# Designing a minibinder against a ferric uptake regulation protein

## The target surface

The binder covers an arginine-rich helical face of a ferric uptake regulation protein from unclassified Acidobacteriota, along with neighbouring loops and strands. The binder is an 81-residue miniprotein that meets this surface mainly with its first and third helices.

Target sequence, possibly one domain of the protein: MNAAGRFARYLSTNRLKMTRTRRAILEEILAIRGHFTADDLLAHFRRRGRDVAPATLYRTLARLVEAGLVHRIDMAKGQARYEPMFGRHHHDHMICVSCGKIIEFENRTIERIQADVCRRKRFTLVEHTHQLRGHCAQCSQNGTPAARPRGAS

Starting binder: QTADEREEELDRLASEIVRLLKSGKYEGAENRAELEELLRELIAAARGLPSPDVHDFILEYLEDVAAPVSPSAAELIRRYR

Predicted starting complex, target first:
């Protein structure tokens, strides 16, 4: 089932409609490579001459995250960042709490350890999120947190 | 009231809060009380929705709008998250 079909099913289960606006937001998100903020999306729609109410965009993001079509990355400061989930989109994140740098990683040994722990506890794993929060190499040398929030309205 | 109607109500409340925050008149005690009342209405409207996380996303948006205008308003909004 494609992303639009998955979202339509999620919406139907929650007694919500696949509106033109929700479809447009999903389609723009599916075209994005890498991370984005809600402000990035709002600015994108404005540039295309489309009025999207900010509350509608944030609600649609919440629904896409719950549906598993978008992954949310919580930042120490500034806006949350999001990434589209496509087929082989898998990466865990290291998040610098000082400057907001996001370092993506995958490690098969970690994945095997997680599977082993779940098996030993007889836990059926549906999904996981793995985020490490700390200081990047540059911020560790300086020891000073970032002074300003990232992102803008 | 349908789920879609409840989501439209959230949009209206969020728009009212944004207007209050951007008016430049937030500093008074009566404007703070108005913000709190609108936030309570927003939470109440969200209660009937199938996903409790939706209002947290809206509150995040409102906090982002508030932060450059009034750090105290942003802090207040954060308390409702």
């Amino acid at each position: 089932m494609n992303a639009a079909g998955r979202f339509a099913r999620y919406l139907s289960t929650n007694r919500l409609k696949m509106t033109r606006t929700r479809r447009a937001i999903l389609e723009e998100i599916l075209a994005i490579r890498g991370h984005f903020t809600a402000d990035d999306l709002l600015a994108h729609f404005r540039r295309r001459g489309r009025d999207v109410a900010p509350a509608t965009l944030y609600r649609t993001l919440a629904r896409l995250v719950e549906a598993g079509l978008v992954h949310r990355i919580d930042m120490a400061k500034g806006q949350a960042r999001y990434e589209p989930m496509f087929g082989r989109h898998h990466h865990d994140h290291m998040i610098c709490v000082s400057c907001g740098k996001i370092i993506e990683f995958e490690n098969r040994t970690i994945e095997r350890i997680q599977a082993d722990v779940c098996r030993r506890k007889r836990f059926t794993l549906v999904e996981h999120t793995h985020q490490l929060r700390g200081h990047c190499a540059q911020c560790s040398q300086n020891g000073t947190p970032a002074a300003r929030p990232r992102g803008a309205s | 009231q349908t789920a879609d109607e409840r989501e439209e109500e959230l949009d209206r409340l969020a728009s009212e809060i944004v207007r209050l925050l951007k008016s430049g008149k937030y500093e008074g005690a009566e404007n703070r009380a108005e913000l709190e009342e609108l936030l309570r209405e927003l939470i109440a409207a969200a209660r009937g929705l199938p996903s409790p996380d939706v209002h947290d996303f809206i509150l995040e948006y409102l906090e982002d709008v508030a932060a450059p205008v009034s750090p105290s308003a942003a802090e207040l909004i954060r308390r409702y998250r």

All structures and binding effects here are model predictions, and experiments might show otherwise. Each candidate is compared with the parent, the best design up to that point.

## Binder helices 1 and 3

With Asp53Ala, the predicted complex seems more tightly bound. The aspartate in helix 3 has no steady partner, while the alanine just grazes target Ala62. So faint a contact explains little, and the benefit may come from shedding an unpaired charge or from alanine's preference for helices. This candidate becomes the parent.

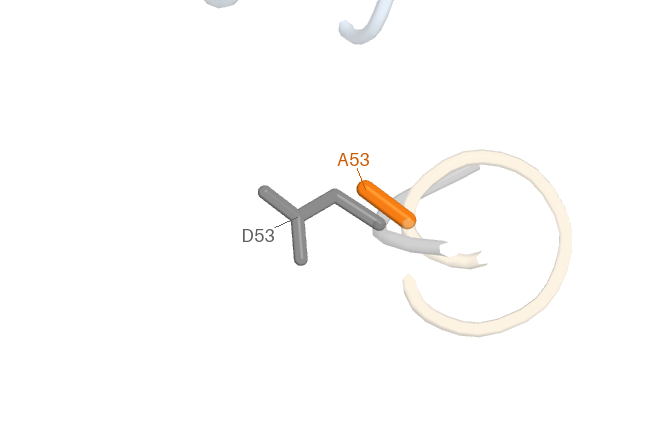
Asp53Ala, with no target residue near enough to draw; close-ups show old side chains in gray, new ones in orange and target residues in blue. In every panel, a dashed line is a polar contact in that particular model; the description keeps to bonds found in a majority of the models.

Binding-wise, the Ser15Asn variant is predicted to be essentially unchanged. Neither small polar side chain holds a steady contact with the target from this spot on helix 1. The parent stays.

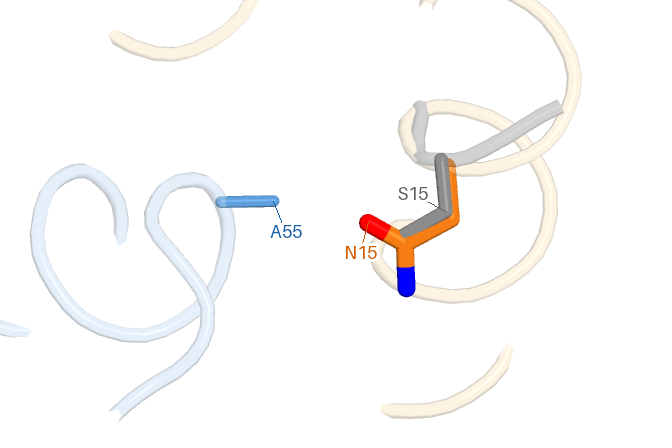
Ser15Asn, shown with target Ala55.

Here is the computed call for Ser15Asn with Tyr61Met: binding is down. Asn15 only brushes the target, and Met61 lies against target Pro54, Ala55 and Tyr58, as the tyrosine does. Since Ser15Asn alone is neutral, the methionine is the likely cause, perhaps because a flexible chain fits this patch less well than a flat ring. The pair is dropped.

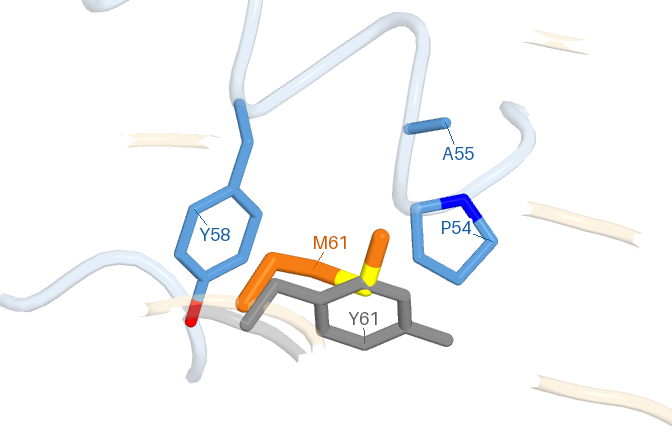
Tyr61Met beside target Pro54, Ala55 and Tyr58.

With Ala3Pro, the modelled complex seems about as tightly bound. Proline keeps the alanine's contact with target Leu16 and adds Arg15, while binder Glu7 loses touch with Leu16. A helix generally tolerates proline at its start, but with no gain the parent stays.

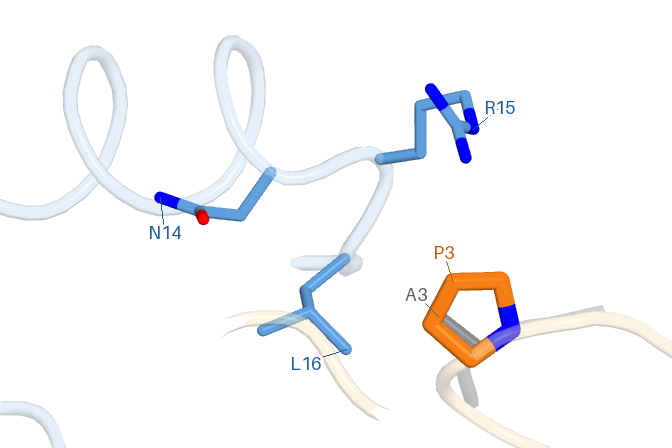
Ala3Pro beside target Asn14, Arg15 and Leu16.

For Ser15Asn with Phe57Ala, predicted binding is improved. Asn15 again has no steady contact, which points to position 57. The phenylalanine rests against target Tyr58, Leu61, Ala62 and Tyr82, whereas the alanine sits against Tyr58 and Arg59. Meanwhile, binder Glu60 gains packing against target Tyr58, and binder Asp64 a hydrogen bond to it. Removing the bulky ring may let helix 3 settle more comfortably. Both changes enter the parent.

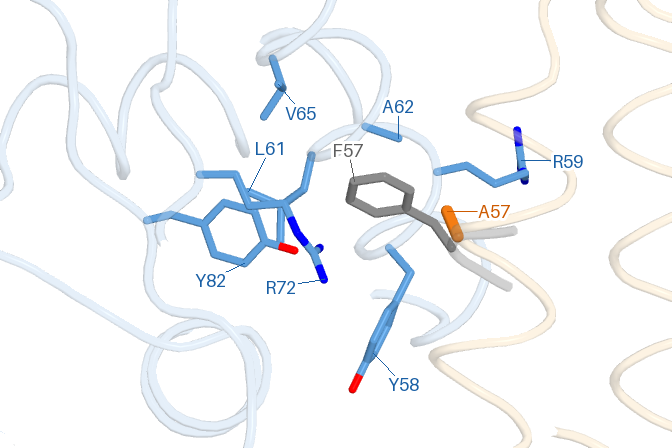
Phe57Ala among target Tyr58, Arg59, Leu61, Ala62, Arg72 and Tyr82.

## Acidic side chains and their surroundings

The computed call for Ala3Pro with Asp4Glu is that binding is flat. Pro3 leans on target Arg15, which the alanine only grazes. Glu4 does everything the aspartate does: it packs against target Leu16, hydrogen-bonds to the Lys17 backbone and forms a salt bridge with Arg22. Either length of acid appears to serve, and neither change is kept.

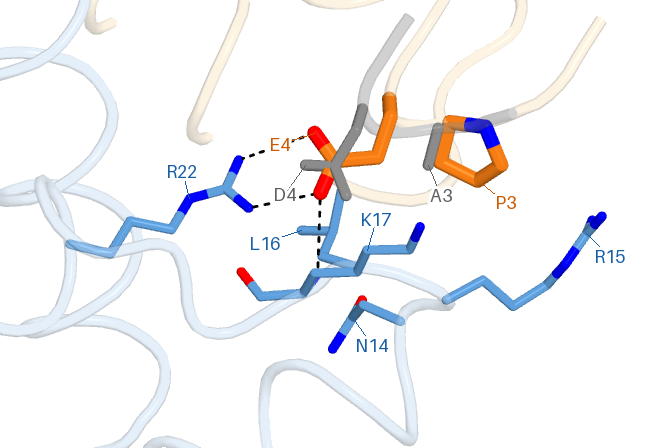
Ala3Pro and Asp4Glu beside target Asn14, Arg15, Leu16, Lys17 and Arg22.

With Glu60Asp, the modelled complex seems more tightly bound. Both acids lie against target Tyr58 and pair with Arg72. Elsewhere, binder Arg81 is no longer close to the like charge of target Arg72, though binder Asp64 loses its hydrogen bond to target Gln79. Reduced repulsion may help, as may making the same salt bridge with a less flexible side chain. This candidate is the new parent.

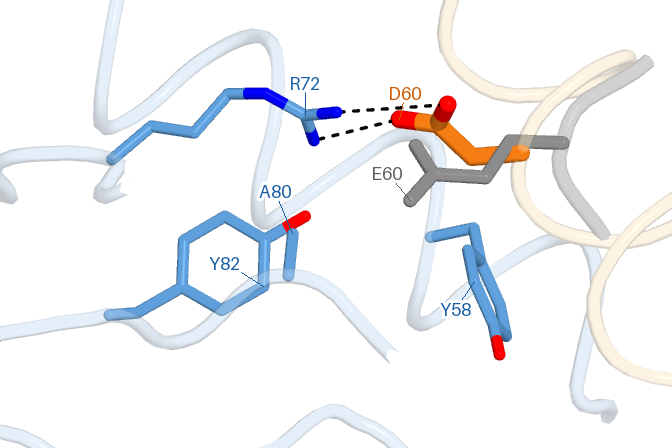
Glu60Asp with target Tyr58, Arg72, Ala80 and Tyr82.

Binding-wise, the variant with Ala14Gly and Tyr61Met is predicted to be impaired. Position 14 has no steady target contact either way, and Met61 keeps the tyrosine's partners, so the contacts do not explain the loss. The result echoes the earlier methionine candidate, but glycine could also destabilize helix 1. Both changes are discarded.

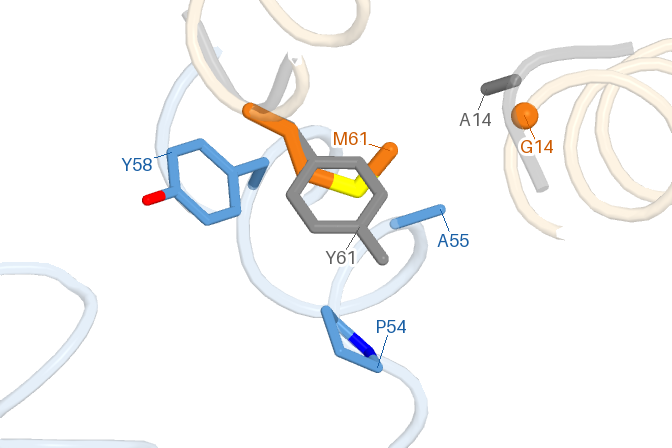
Ala14Gly and Tyr61Met, shown with target Pro54, Ala55 and Tyr58.

Here is the prediction for Glu30Ala: binding is flat. This position in helix 2 makes no lasting contact with the target as either residue, so its charge appears dispensable. The parent stays.

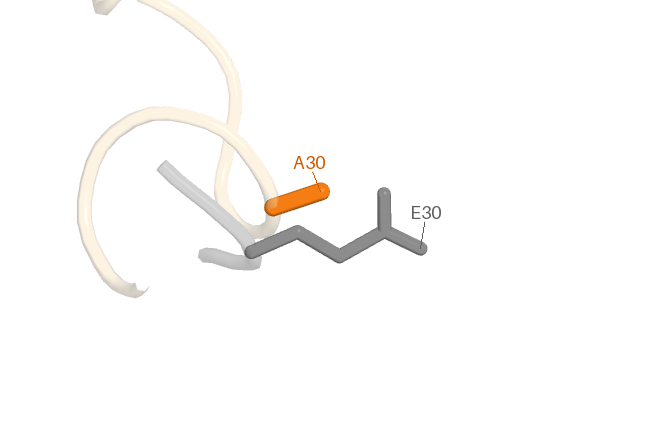
Glu30Ala, with no target residue near enough to draw.

With Asp11Asn and Ser51Trp, the predicted complex seems far more loosely bound. Asn11 trades a salt bridge with target Arg59 for a hydrogen bond and no longer rests on Ala55. In the binder's loop, Trp51 gives up the serine's hydrogen bond to target Glu66, instead bonding to Asn14 and lying against Arg63. Lost charge, added bulk or both could be responsible, and the pair is dropped.

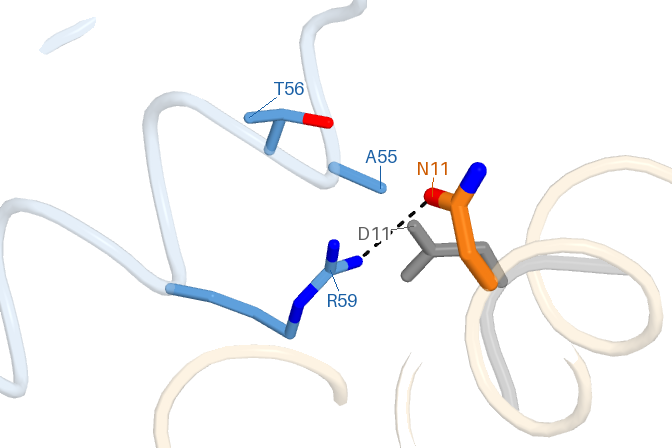
Asp11Asn beside target Ala55, Thr56 and Arg59.

Ala3Pro, now tried alone on the current parent, leaves predicted binding about unchanged. Proline rests against target Arg15, where alanine skims Asn14, Arg15 and Leu16. This edge of the interface seems indifferent to the swap, and the alanine stays.

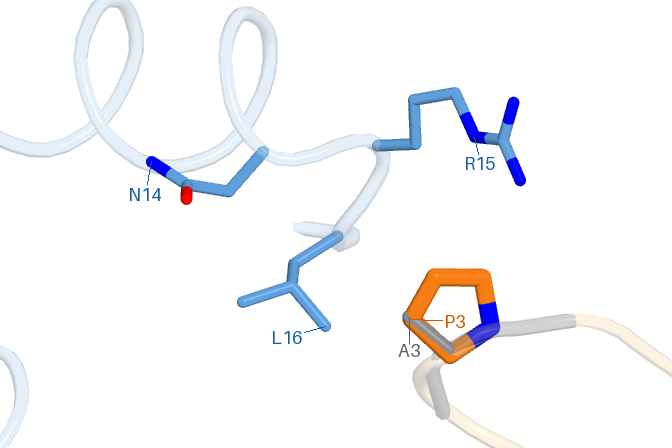
Ala3Pro near target Asn14, Arg15 and Leu16.

## Around the target's arginines

The computed call for Ala57Glu is that binding is sharply down. The alanine nestles against target Tyr58 and Arg59, but the glutamate variant cannot be placed on the target with confidence, so its contacts are unknown. Taken with the phenylalanine result, this suggests a cramped site where a larger, charged group fits poorly even with arginine nearby. Ala57 is retained.

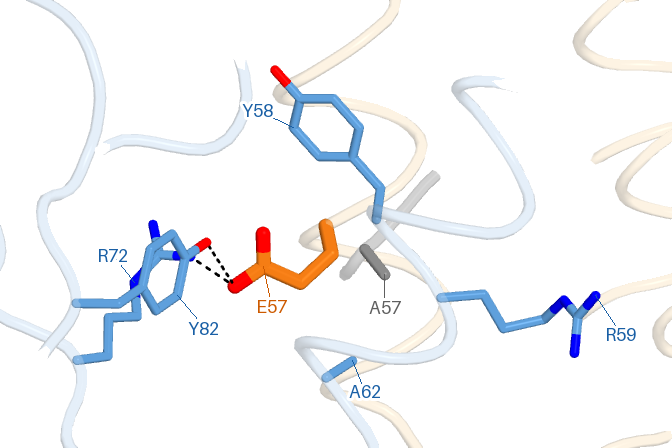
Ala57Glu with target Tyr58, Arg59, Ala62, Arg72 and Tyr82.

With Asp4Gln, the modelled complex seems more loosely bound. The salt bridge to target Arg22 and the hydrogen bond to the Lys17 backbone both go, and glutamine merely brushes that loop. Since the similarly sized glutamate keeps both, the missing charge is the likely reason. Asp4 stays.

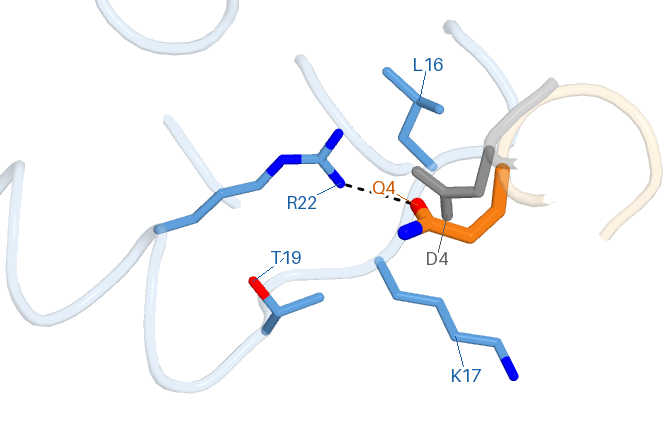
Asp4Gln beside target Leu16, Lys17, Thr19 and Arg22.

Binding-wise, the variant with Asp4Glu and Ala53Thr is predicted to be roughly unchanged. Glu4 again preserves the aspartate's contacts. Thr53 packs against target Ala62 and Glu66, which alanine only grazes, and hydrogen-bonds to Glu66, but binder Ala57 loses contact with target Tyr58. The new contacts bring no net advantage, so the parent stands.

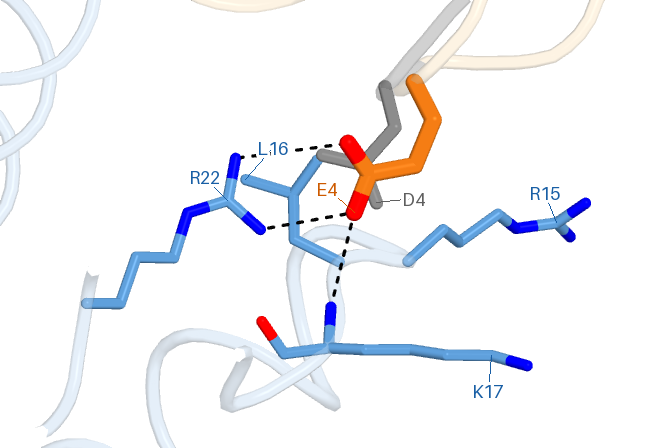
Asp4Glu beside target Arg15, Leu16, Lys17 and Arg22.

Here is the prediction for Asp11Met: binding is down. Methionine lies against target Ala55 and Arg59 but cannot replace the salt bridge to Arg59. Binder Asp4 picks up that arginine and loses its backbone hydrogen bond, while binder Glu7 loses its bridge to target Arg22. The acid at position 11 thus seems to help keep the surrounding network in place, and it is retained.

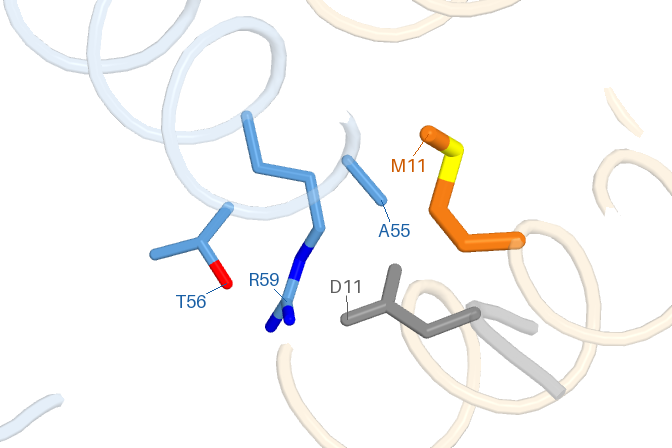
Asp11Met beside target Ala55, Thr56 and Arg59.

With Glu7Gln, the predicted complex seems much more loosely bound. The glutamate forms salt bridges with target Arg22, Arg59 and Arg63, whereas glutamine offers neutral hydrogen bonds to Arg22 and Arg59. The two side chains have nearly the same shape, which strongly suggests that this arginine cluster needs the charge. The change is not kept.

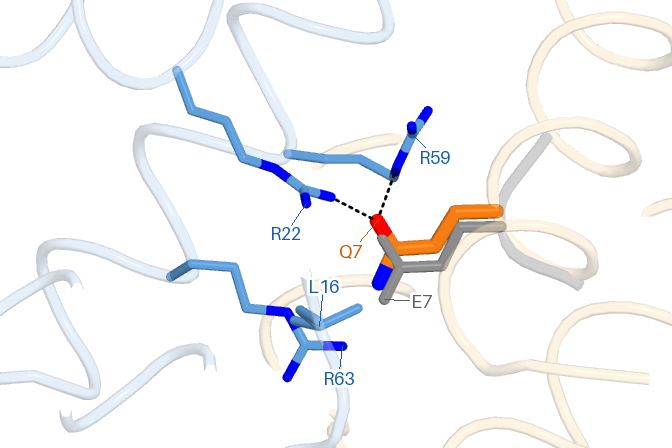
Glu7Gln among target Leu16, Arg22, Arg59 and Arg63.

## The interface as a whole

The best design is the Glu60Asp candidate, which also carries Ser15Asn, Asp53Ala and Phe57Ala. It is predicted to bind far better than the starting design, and its interface is modelled with confidence.

Final binder: QTADEREEELDRLANEIVRLLKSGKYEGAENRAELEELLRELIAAARGLPSPAVHDAILDYLEDVAAPVSPSAAELIRRYR

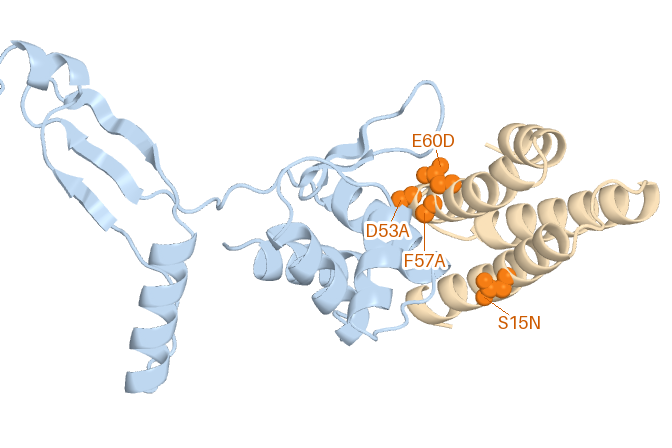
The final complex, with the target in pale blue, the binder in pale orange and side chains that differ from the start as orange spheres.

On binder helix 1, the predictions favor a row of acids facing the target's arginines: aspartate or glutamate at position 4 for Arg22, glutamate at 7 for Arg22, Arg59 and Arg63, and aspartate at 11 for Arg59. Every candidate that neutralizes one of these fares worse.

On binder helix 3, they favor alanine at 57 against target Tyr58 and Arg59, the shorter acid at 60 for target Arg72, and tyrosine at 61 against target Pro54, Ala55 and Tyr58. Position 53 suits a small, uncharged residue. Binder Ser51, Val54, Ile58 and Asp64 also contact the target, though none is varied alone.

The predictions argue against a bulky or acidic side chain at binder position 57, an aspartate at 53 and probably methionine at 61. Overall, they favor well-placed negative charges for the target's arginines and a compact helical face beside its Tyr58.